# Side-chain swaps in a nanobody against an Actinomycetales ATP-binding protein

The starting design is a 124-residue nanobody, numbered sequentially, against an ATP-binding protein from Actinomycetales, possibly one domain of it.

Target: MRAVSILMEAHMNIIIGVRGSARELAIDVDLDFDELSSRVEAAIRDGSVLDLVDSKKERYLIPANAIGYVQMSEQAERRVGFAIG

Starting nanobody: QVQLQESGGGLVQAGGSLRLSCAASGRQVIIFAMGWFRQAPGKEREFVATVGLIDGSIVYADFVKGRFTLSRDNAKNMVYLQMNSLKPEDTAVYYCGAHAHYDYDPRGTDFDYWGQGTQVTVSS

Backbone model:
């Protein structure tokens, strides 16, 4: 990561639970919660597609009918890496 | 994750009114619906009302019969329960709840989150 200069960005991990599946999508986006909520609500209301671009410029197109839940995650998944050095 | 804070409970005479408020905080989960359930001593949870936050649809329990009105503040993830024509049998702890899953049951009491509750006591 993430040099000190990257700390200026609203860098959020989101987890989308997929309907009918135990699988989750983990997406690292540069959106705050209000922007994310607005996009999710619009996609569900309109029956359209949630269109997200992650921090690595990978694009995710998630049909509204595949969204089971949406959670923002702020915990580092690589905690073991910090303990090793 | 989501914290719910109820307010507005109290003691009121039969026929009176109370307005309950519920504020949701802890911005880590998208909330699809908010609502209320109640529990009197020795009784099971009883569904009261639910509003869908995306489509605005509202469902009431049959016992409400127009006496209670659920409303929301779209900007703040707040819901209100206006309770009119209160009866002694409405005496209970009222809990605000939130559904964080798309396919929630609008008449269910299986909320994903709920608060500490607020006491409503209706005297004769």
């Amino acid at each position: 990561m993430r040099a000190v200069s990257i700390l200026m960005e609203a860098h959020m991990n989101i987890i989308i639970g997929v309907r009918g599946s135990a699988r989750e999508l983990a997406i690292d986006v540069d959106l705050d919660f209000d922007e994310l909520s607005s996009r999710v609500e619009a996609a569900i209301r309109d029956g359209s597609v949630l269109d997200l671009v992650d921090s690595k410029k990978e694009r995710y197109l998630i049909p509204a009918n595949a969204i089971g839940y949406v959670q923002m995650s702020e915990q580092a998944e690589r905690r073991v890496g910090f303990a090793i050095g | 994750q989501v914290q719910l804070q109820e307010s507005g409970g109290g003691l009121v005479q039969a026929g009176g009114s109370l307005r309950l408020s519920c504020a949701a905080s802890g911005r880590q989960v998208i909330i699809f619906a908010m609502g209320w359930f109640r529990q009197a001593p020795g009784k099971e949870r009883e569904f009261v009302a639910t509003v869908g936050l995306i489509d605005g649809s509202i469902v009431y329990a049959d016992f409400v019969k127009g006496r209670f009105t659920l409303s929301r503040d779209n900007a703040k993830n707040m819901v209100y329960l206006q309770m009119n024509s209160l009866k002694p049998e409405d005496t209970a702890v009222y809990y605000c709840g939130a559904h964080a899953h798309y396919d929630y049951d609008p008449r269910g009491t299986d909320f994903d989150y709920w608060g500490q509750g607020t006491q409503v006591t209706v005297s004769s």

The nanobody's CDR1 lies across a target helix and strand, with backbone hydrogen bonds from Gln28 and Ile30 to target Met72 and Val70. In CDR2, Ile54 rests on the helix. In CDR3, Tyr102 adds a backbone hydrogen bond to target Gly68. All structures and binding effects here come from computer prediction, not laboratory measurement.

## Design 1: F32H and I54L

Problem: Binder Phe32 touches target Ile44, and binder Ile54 touches target Glu41, Ile44 and Arg45. These swaps would impair predicted recognition. True?

Solution: True, and severely. No reliable pose emerges. Histidine's polarity and leucine's different branching may both suit the helix poorly. The start remains the running best.

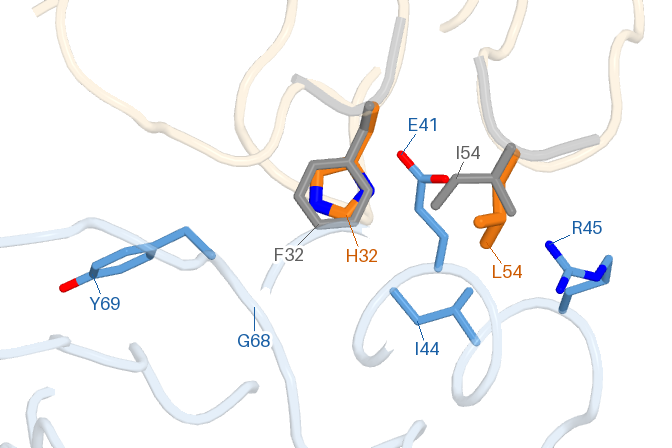
F32H and I54L, overlaid on the earlier pose near target Glu41, Ile44 and Tyr69, with old side chains gray, new ones orange and target residues blue. In every panel, a dashed line is a polar contact in that particular model; the text follows the consensus of the predictions, so the two can differ.

## Design 2: A100V and H101R

Problem: In CDR3, Ala100 grazes target Gly68 and Tyr69, while His101 packs against that tyrosine. Is this variant predicted to bind more strongly?

Solution: Yes, it is predicted to be stronger, and becomes the running best. Both positions keep their partners. Binder Val29 gains target Gln71, and binder Arg27 leaves target Phe33. Arginine may lie well against the tyrosine ring, or valine may steady the loop, but their effects cannot be separated.

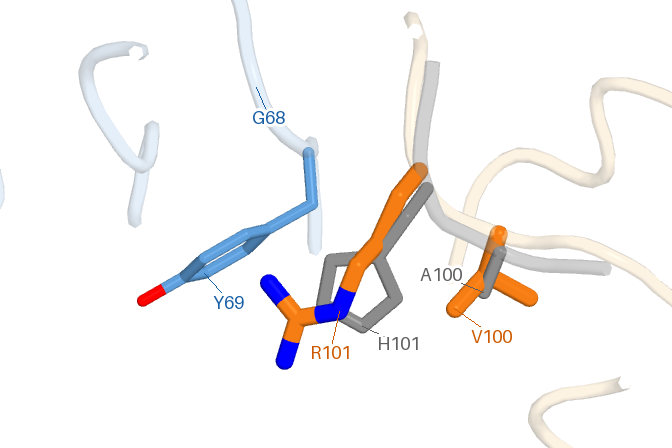
A100V and H101R beside target Gly68 and Tyr69.

## Design 3: V29L

Problem: In CDR1, Val29 rests against target Gln71. Does this swap make a better or a worse predicted binder?

Solution: A worse one, so it is dropped. Leucine still touches target Gln71, but neighbours shift: binder Ile30 trades target Phe33 for Met72, while binder Arg27 and Ile54 gain target Phe33 and Arg45, respectively. The larger side chain may nudge the loop out of place.

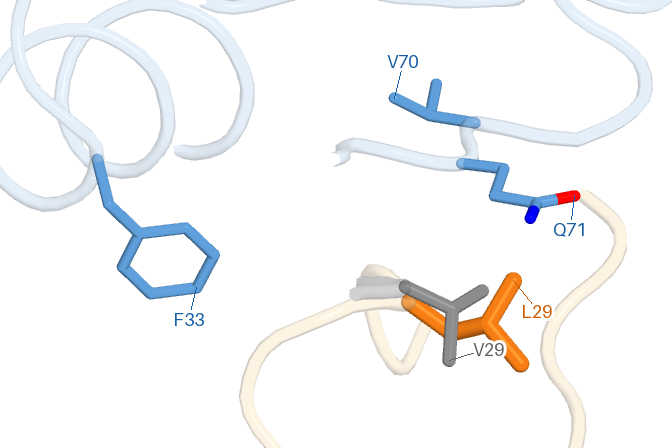
V29L with target Phe33, Val70 and Gln71.

## Design 4: I30Q and I54V

Problem: Binder Ile30 nestles among target Phe33, Ser37, Val40 and Val70, and binder Ile54 meets target Glu41 and Ile44. Can these swaps be expected to benefit engagement?

Solution: No, they are predicted to be highly detrimental and are discarded. The complex has no dependable pose. Glutamine brings a polar amide to a largely greasy patch, and valine shortens the reach to the helix. Either could be responsible.

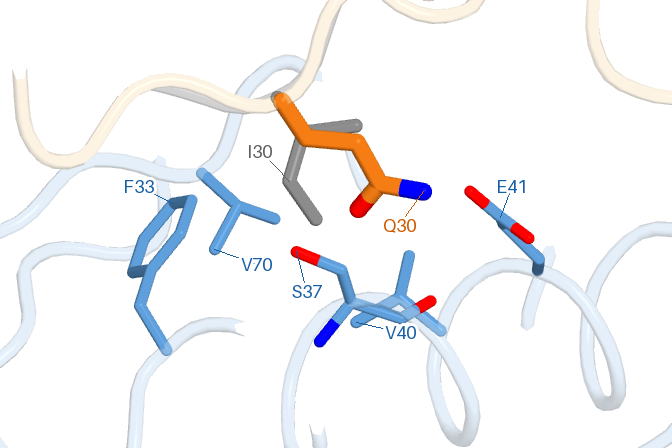
I30Q, overlaid on the earlier pose among target Phe33, Ser37, Val40 and Val70.

## Design 5: I54T

Problem: Binder Ile54 leans on target Glu41 and Ile44. Classify this swap's predicted effect as affinity-enhancing, affinity-reducing or neutral.

Solution: Sharply affinity-reducing in the prediction, with no trustworthy pose, so isoleucine stays. Threonine branches at the same carbon but is smaller and polar, which suggests that branching alone is not enough.

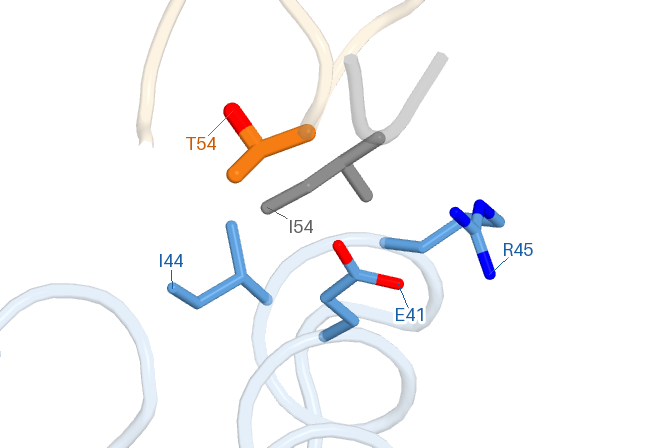
I54T near target Glu41, Ile44 and Arg45.

## Design 6: R27Y

Problem: In CDR1, Arg27 forms a salt bridge with target Asp34. This swap would impair predicted recognition. True?

Solution: True, by a wide margin, so the running best stands. Tyrosine packs against target Phe33 but cannot form the salt bridge. In this design, the ring contact apparently fails to make up for the lost charge.

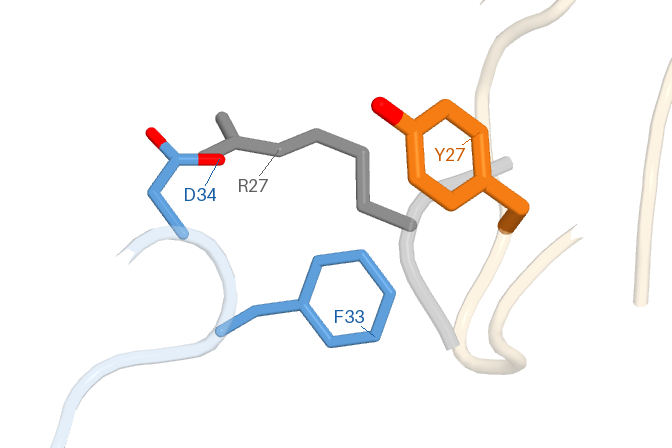
R27Y beside target Phe33 and Asp34.

## Design 7: H99N and R101L

Problem: In CDR3, His99 has no consistent target partner, and Arg101 lies against target Tyr69. Is this variant expected to be a stronger binder?

Solution: No, it is predicted to be much weaker and is set aside. Asn99 makes no lasting contact either, and Leu101 still meets target Tyr69, so contacts do not explain the drop. Lost charge or an altered loop shape might.

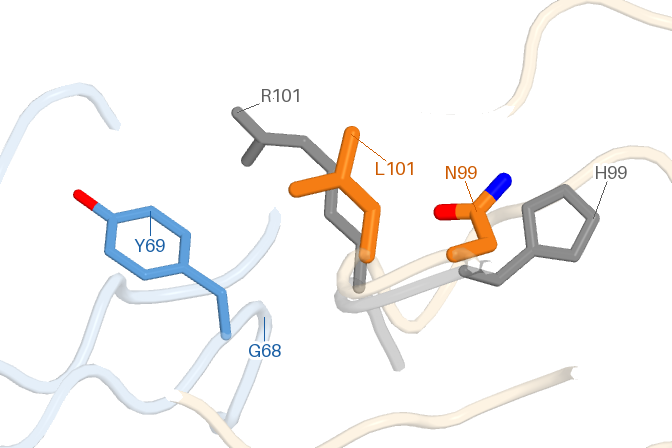
H99N and R101L near target Gly68 and Tyr69.

## Design 8: F32I and I54V

Problem: Binder Phe32 and Ile54 share target Ile44, and Ile54 also touches target Glu41. Would you expect a better or a worse binder?

Solution: A far worse one is predicted, with no convincing pose, and neither swap is kept. Both shrink hydrophobic side chains, possibly leaving target Ile44 poorly covered.

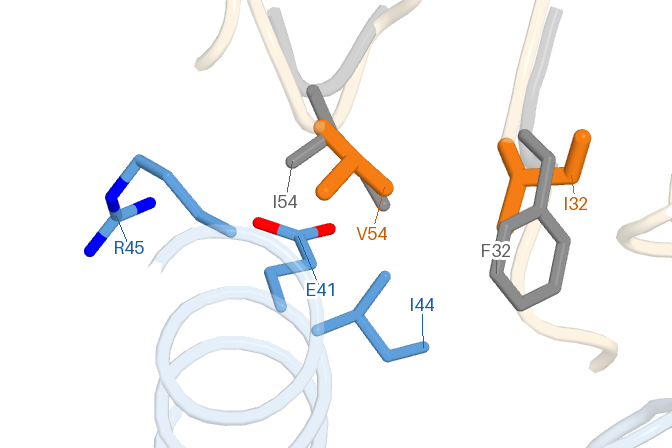
F32I and I54V near target Glu41, Ile44 and Arg45.

## Design 9: Q28I and I54N

Problem: Binder Gln28 packs against target Met72 and hydrogen-bonds to it backbone to backbone. Binder Ile54 contacts target Glu41 and Ile44. Are these swaps predicted to help engagement?

Solution: No, they are predicted to harm it greatly and are dropped. The placement becomes uncertain. Asparagine removes hydrophobic bulk at a position already shown to be sensitive, so Q28I cannot be judged by itself.

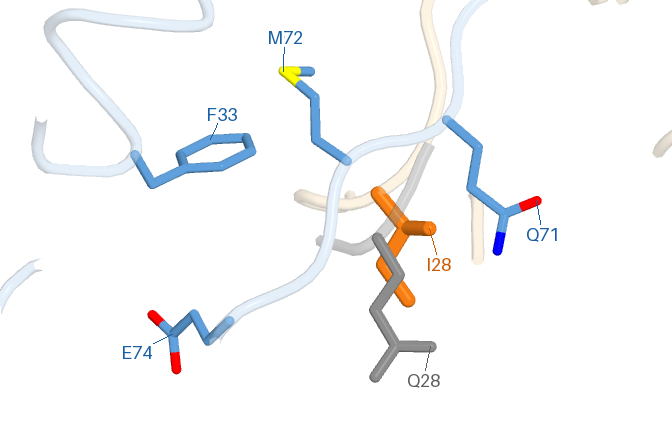
Q28I, overlaid on the earlier pose near target Phe33, Gln71, Met72 and Glu74.

## Design 10: I54L

Problem: Binder Ile54, against target Glu41 and Ile44, becomes its isomer. Is the predicted effect affinity-enhancing, affinity-reducing or neutral?

Solution: Strongly affinity-reducing, as modelled, so the running best is unchanged. Leucine keeps both partners, and binder Arg27 regains target Phe33. The contacts offer no explanation, but with size and greasiness preserved, isoleucine's exact shape probably matters.

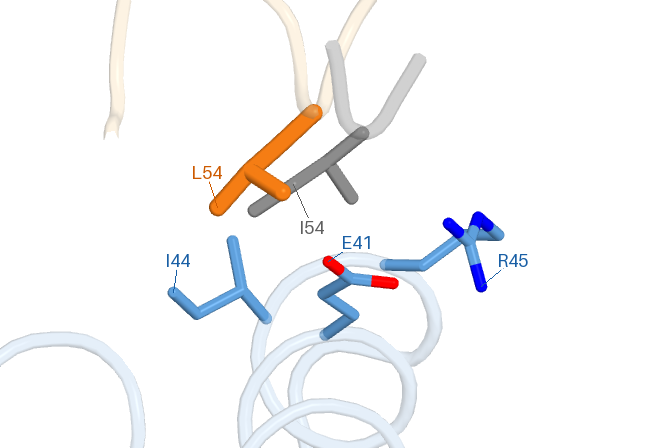
I54L beside target Glu41, Ile44 and Arg45.

## Design 11: R27Y and I30S

Problem: Binder Arg27 pairs with target Asp34, and binder Ile30 sits among target Phe33, Ser37, Val40 and Val70. These swaps would impair predicted recognition. True?

Solution: True, drastically, and both are discarded. No credible pose remains. R27Y is already costly alone, and the small, polar serine probably leaves the hydrophobic patch unfilled as well.

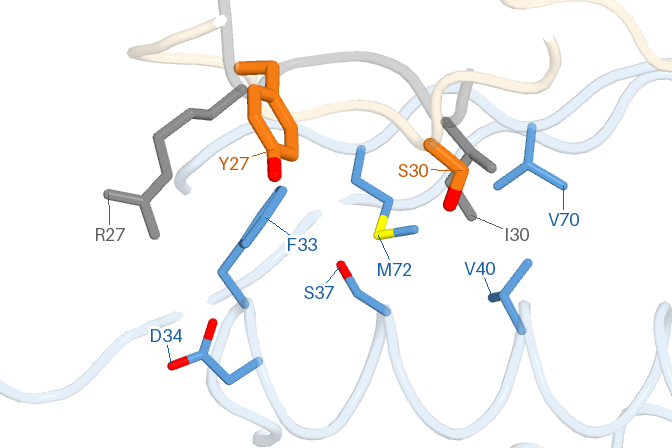
R27Y and I30S, overlaid on the earlier pose near target Phe33, Asp34, Val40 and Val70.

## Design 12: F32W

Problem: In CDR1, Phe32 touches target Ile44. Is the tryptophan variant a stronger predicted binder?

Solution: Yes, stronger in the prediction, and it becomes the running best. Trp32 keeps target Ile44 and reaches target Ile67 and Gly68. Its broader ring plausibly covers more nonpolar surface between helix and strand.

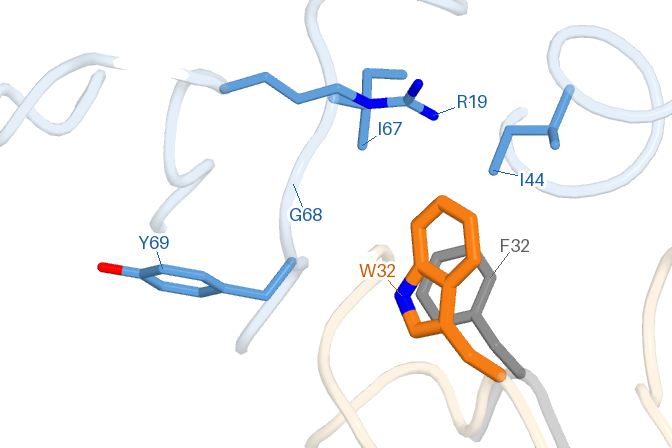
F32W with target Ile44, Ile67, Gly68 and Tyr69.

## Design 13: Q28Y and Y102R

Problem: Binder Gln28 makes a backbone hydrogen bond with target Met72. Binder Tyr102 makes one with target Gly68 and packs against it and target Arg19. Do these swaps yield a better or a worse predicted binder?

Solution: A better one, and it takes over as the running best. Both backbone bonds survive. Tyr28 packs against target Met12, Phe33, Met72 and Glu74, and hydrogen-bonds to Glu74. Arg102 keeps the old packing partners and hydrogen-bonds to the backbone of target Ala64 and Ile67.

Arg102 also brings positive charge close to target Arg19, perhaps offset by a new salt bridge from binder Asp103 to that residue. Binder Arg27 loses its salt bridge, and binder Ile30 leaves target Ser37. The new contacts seem to outweigh these costs, though neither swap can claim the gain alone.

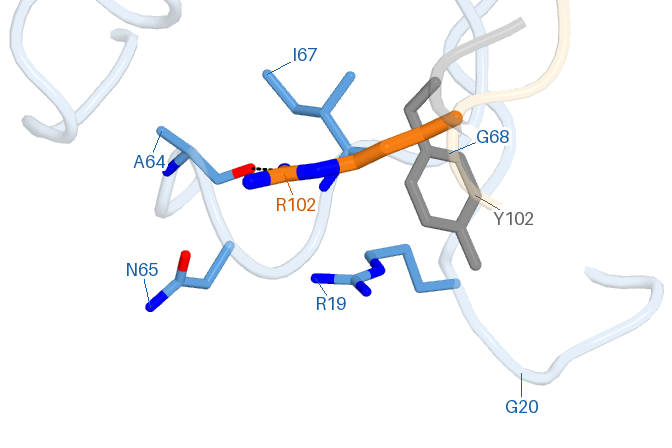
Y102R among target Arg19, Ala64, Ile67 and Gly68.

## Design 14: W32F

Problem: Binder Trp32 now contacts target Ile44 and Ile67. Can restoring phenylalanine be expected to benefit engagement?

Solution: No, it is predicted to make little difference, and the running best keeps tryptophan. Phe32 touches target Ile44 and Tyr69, binder Arg102 gains target Ile44, and binder Ile30 recovers target Ser37. Neighbours may compensate for the smaller ring, making tryptophan's advantage depend on its surroundings.

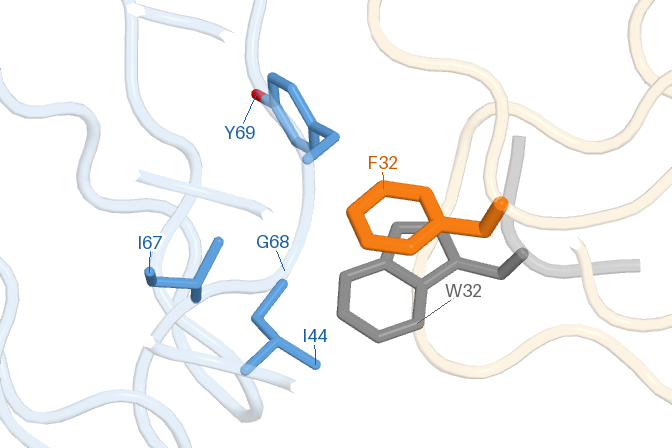
W32F with target Ile44, Ile67, Gly68 and Tyr69.

## Design 15: V29I and D103S

Problem: Binder Val29 only brushes target Val70 and Gln71, while binder Asp103 forms a salt bridge with target Arg19. Classify the predicted effect on affinity as enhancing, reducing or neutral.

Solution: Heavily reducing, with no reliable pose predicted, so both swaps are dropped. Serine may leave binder Arg102 and target Arg19 repelling each other without a balancing charge. Extra bulk at binder position 29 could also contribute.

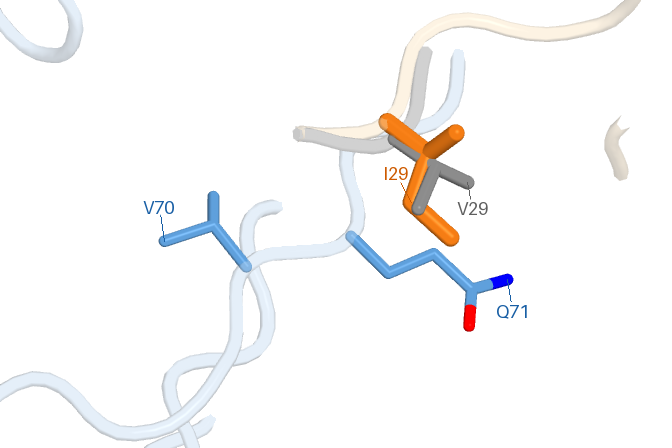
V29I, overlaid on the earlier pose beside target Val70 and Gln71.

## Design 16: V100P and R101E

Problem: Binder Val100 skims target Gly68 and Tyr69, and binder Arg101 rests on that tyrosine. These swaps would impair predicted recognition. True?

Solution: True, and severely, so the running best stands. No dependable pose is found. Proline may distort CDR3, and glutamate reverses the charge beside the aromatic ring. Either or both could matter.

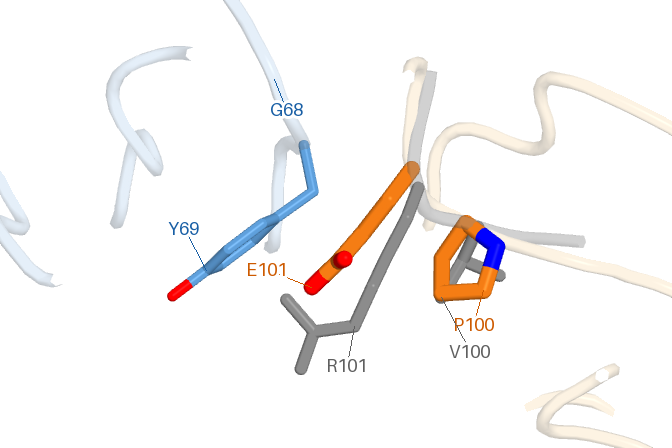
V100P and R101E, overlaid on the earlier pose near target Gly68 and Tyr69.

## The final design

The overall best is design 13, carrying Q28Y, F32W, A100V, H101R and Y102R. It is predicted to bind far better than the start, with a confidently modelled interface.

Final nanobody: QVQLQESGGGLVQAGGSLRLSCAASGRYVIIWAMGWFRQAPGKEREFVATVGLIDGSIVYADFVKGRFTLSRDNAKNMVYLQMNSLKPEDTAVYYCGAHVRRDYDPRGTDFDYWGQGTQVTVSS

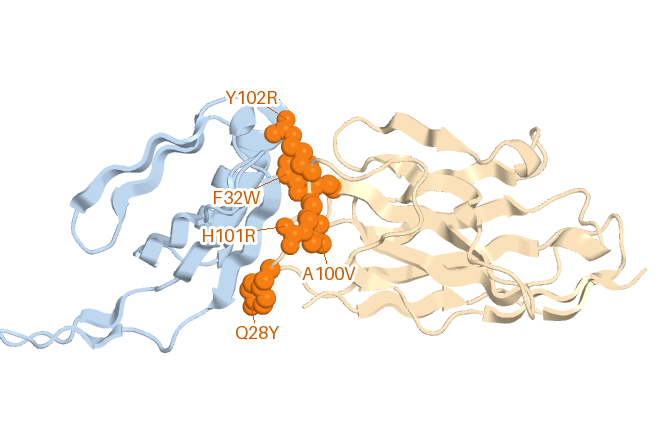
The final complex, with the target pale blue, the binder pale orange and side chains that differ from the start as orange spheres.

## What this target wants

The predictions favor a binder that hydrogen-bonds to the backbone of target Gly68, Val70 and Met72 through its positions 102, 30 and 28, while covering the hydrophobic surface around target Ile44. They favor isoleucine at binder 54, where even leucine fares badly, and an aromatic ring at 32, either tryptophan or, in the final setting, phenylalanine. Binder Ile30 fits against target Val40, Ile44 and Val70, though its polar replacements appear only alongside other swaps.

Around this core, the predictions favor two binder pairs: Val100 with Arg101 by target Tyr69, and Tyr28 with Arg102 at opposite ends of the strand. Binder Asp103 supplies a countercharge for target Arg19. Arginine is preferred to tyrosine at binder 27, although its salt bridge is absent from the final model.

The predictions argue against replacing binder Ile54 or enlarging Val29. Less certainly, because the evidence comes from paired swaps, they discourage polar residues at binder 30, histidine or isoleucine at 32, proline at 100, leucine or glutamate at 101, and losing the negative charge at 103.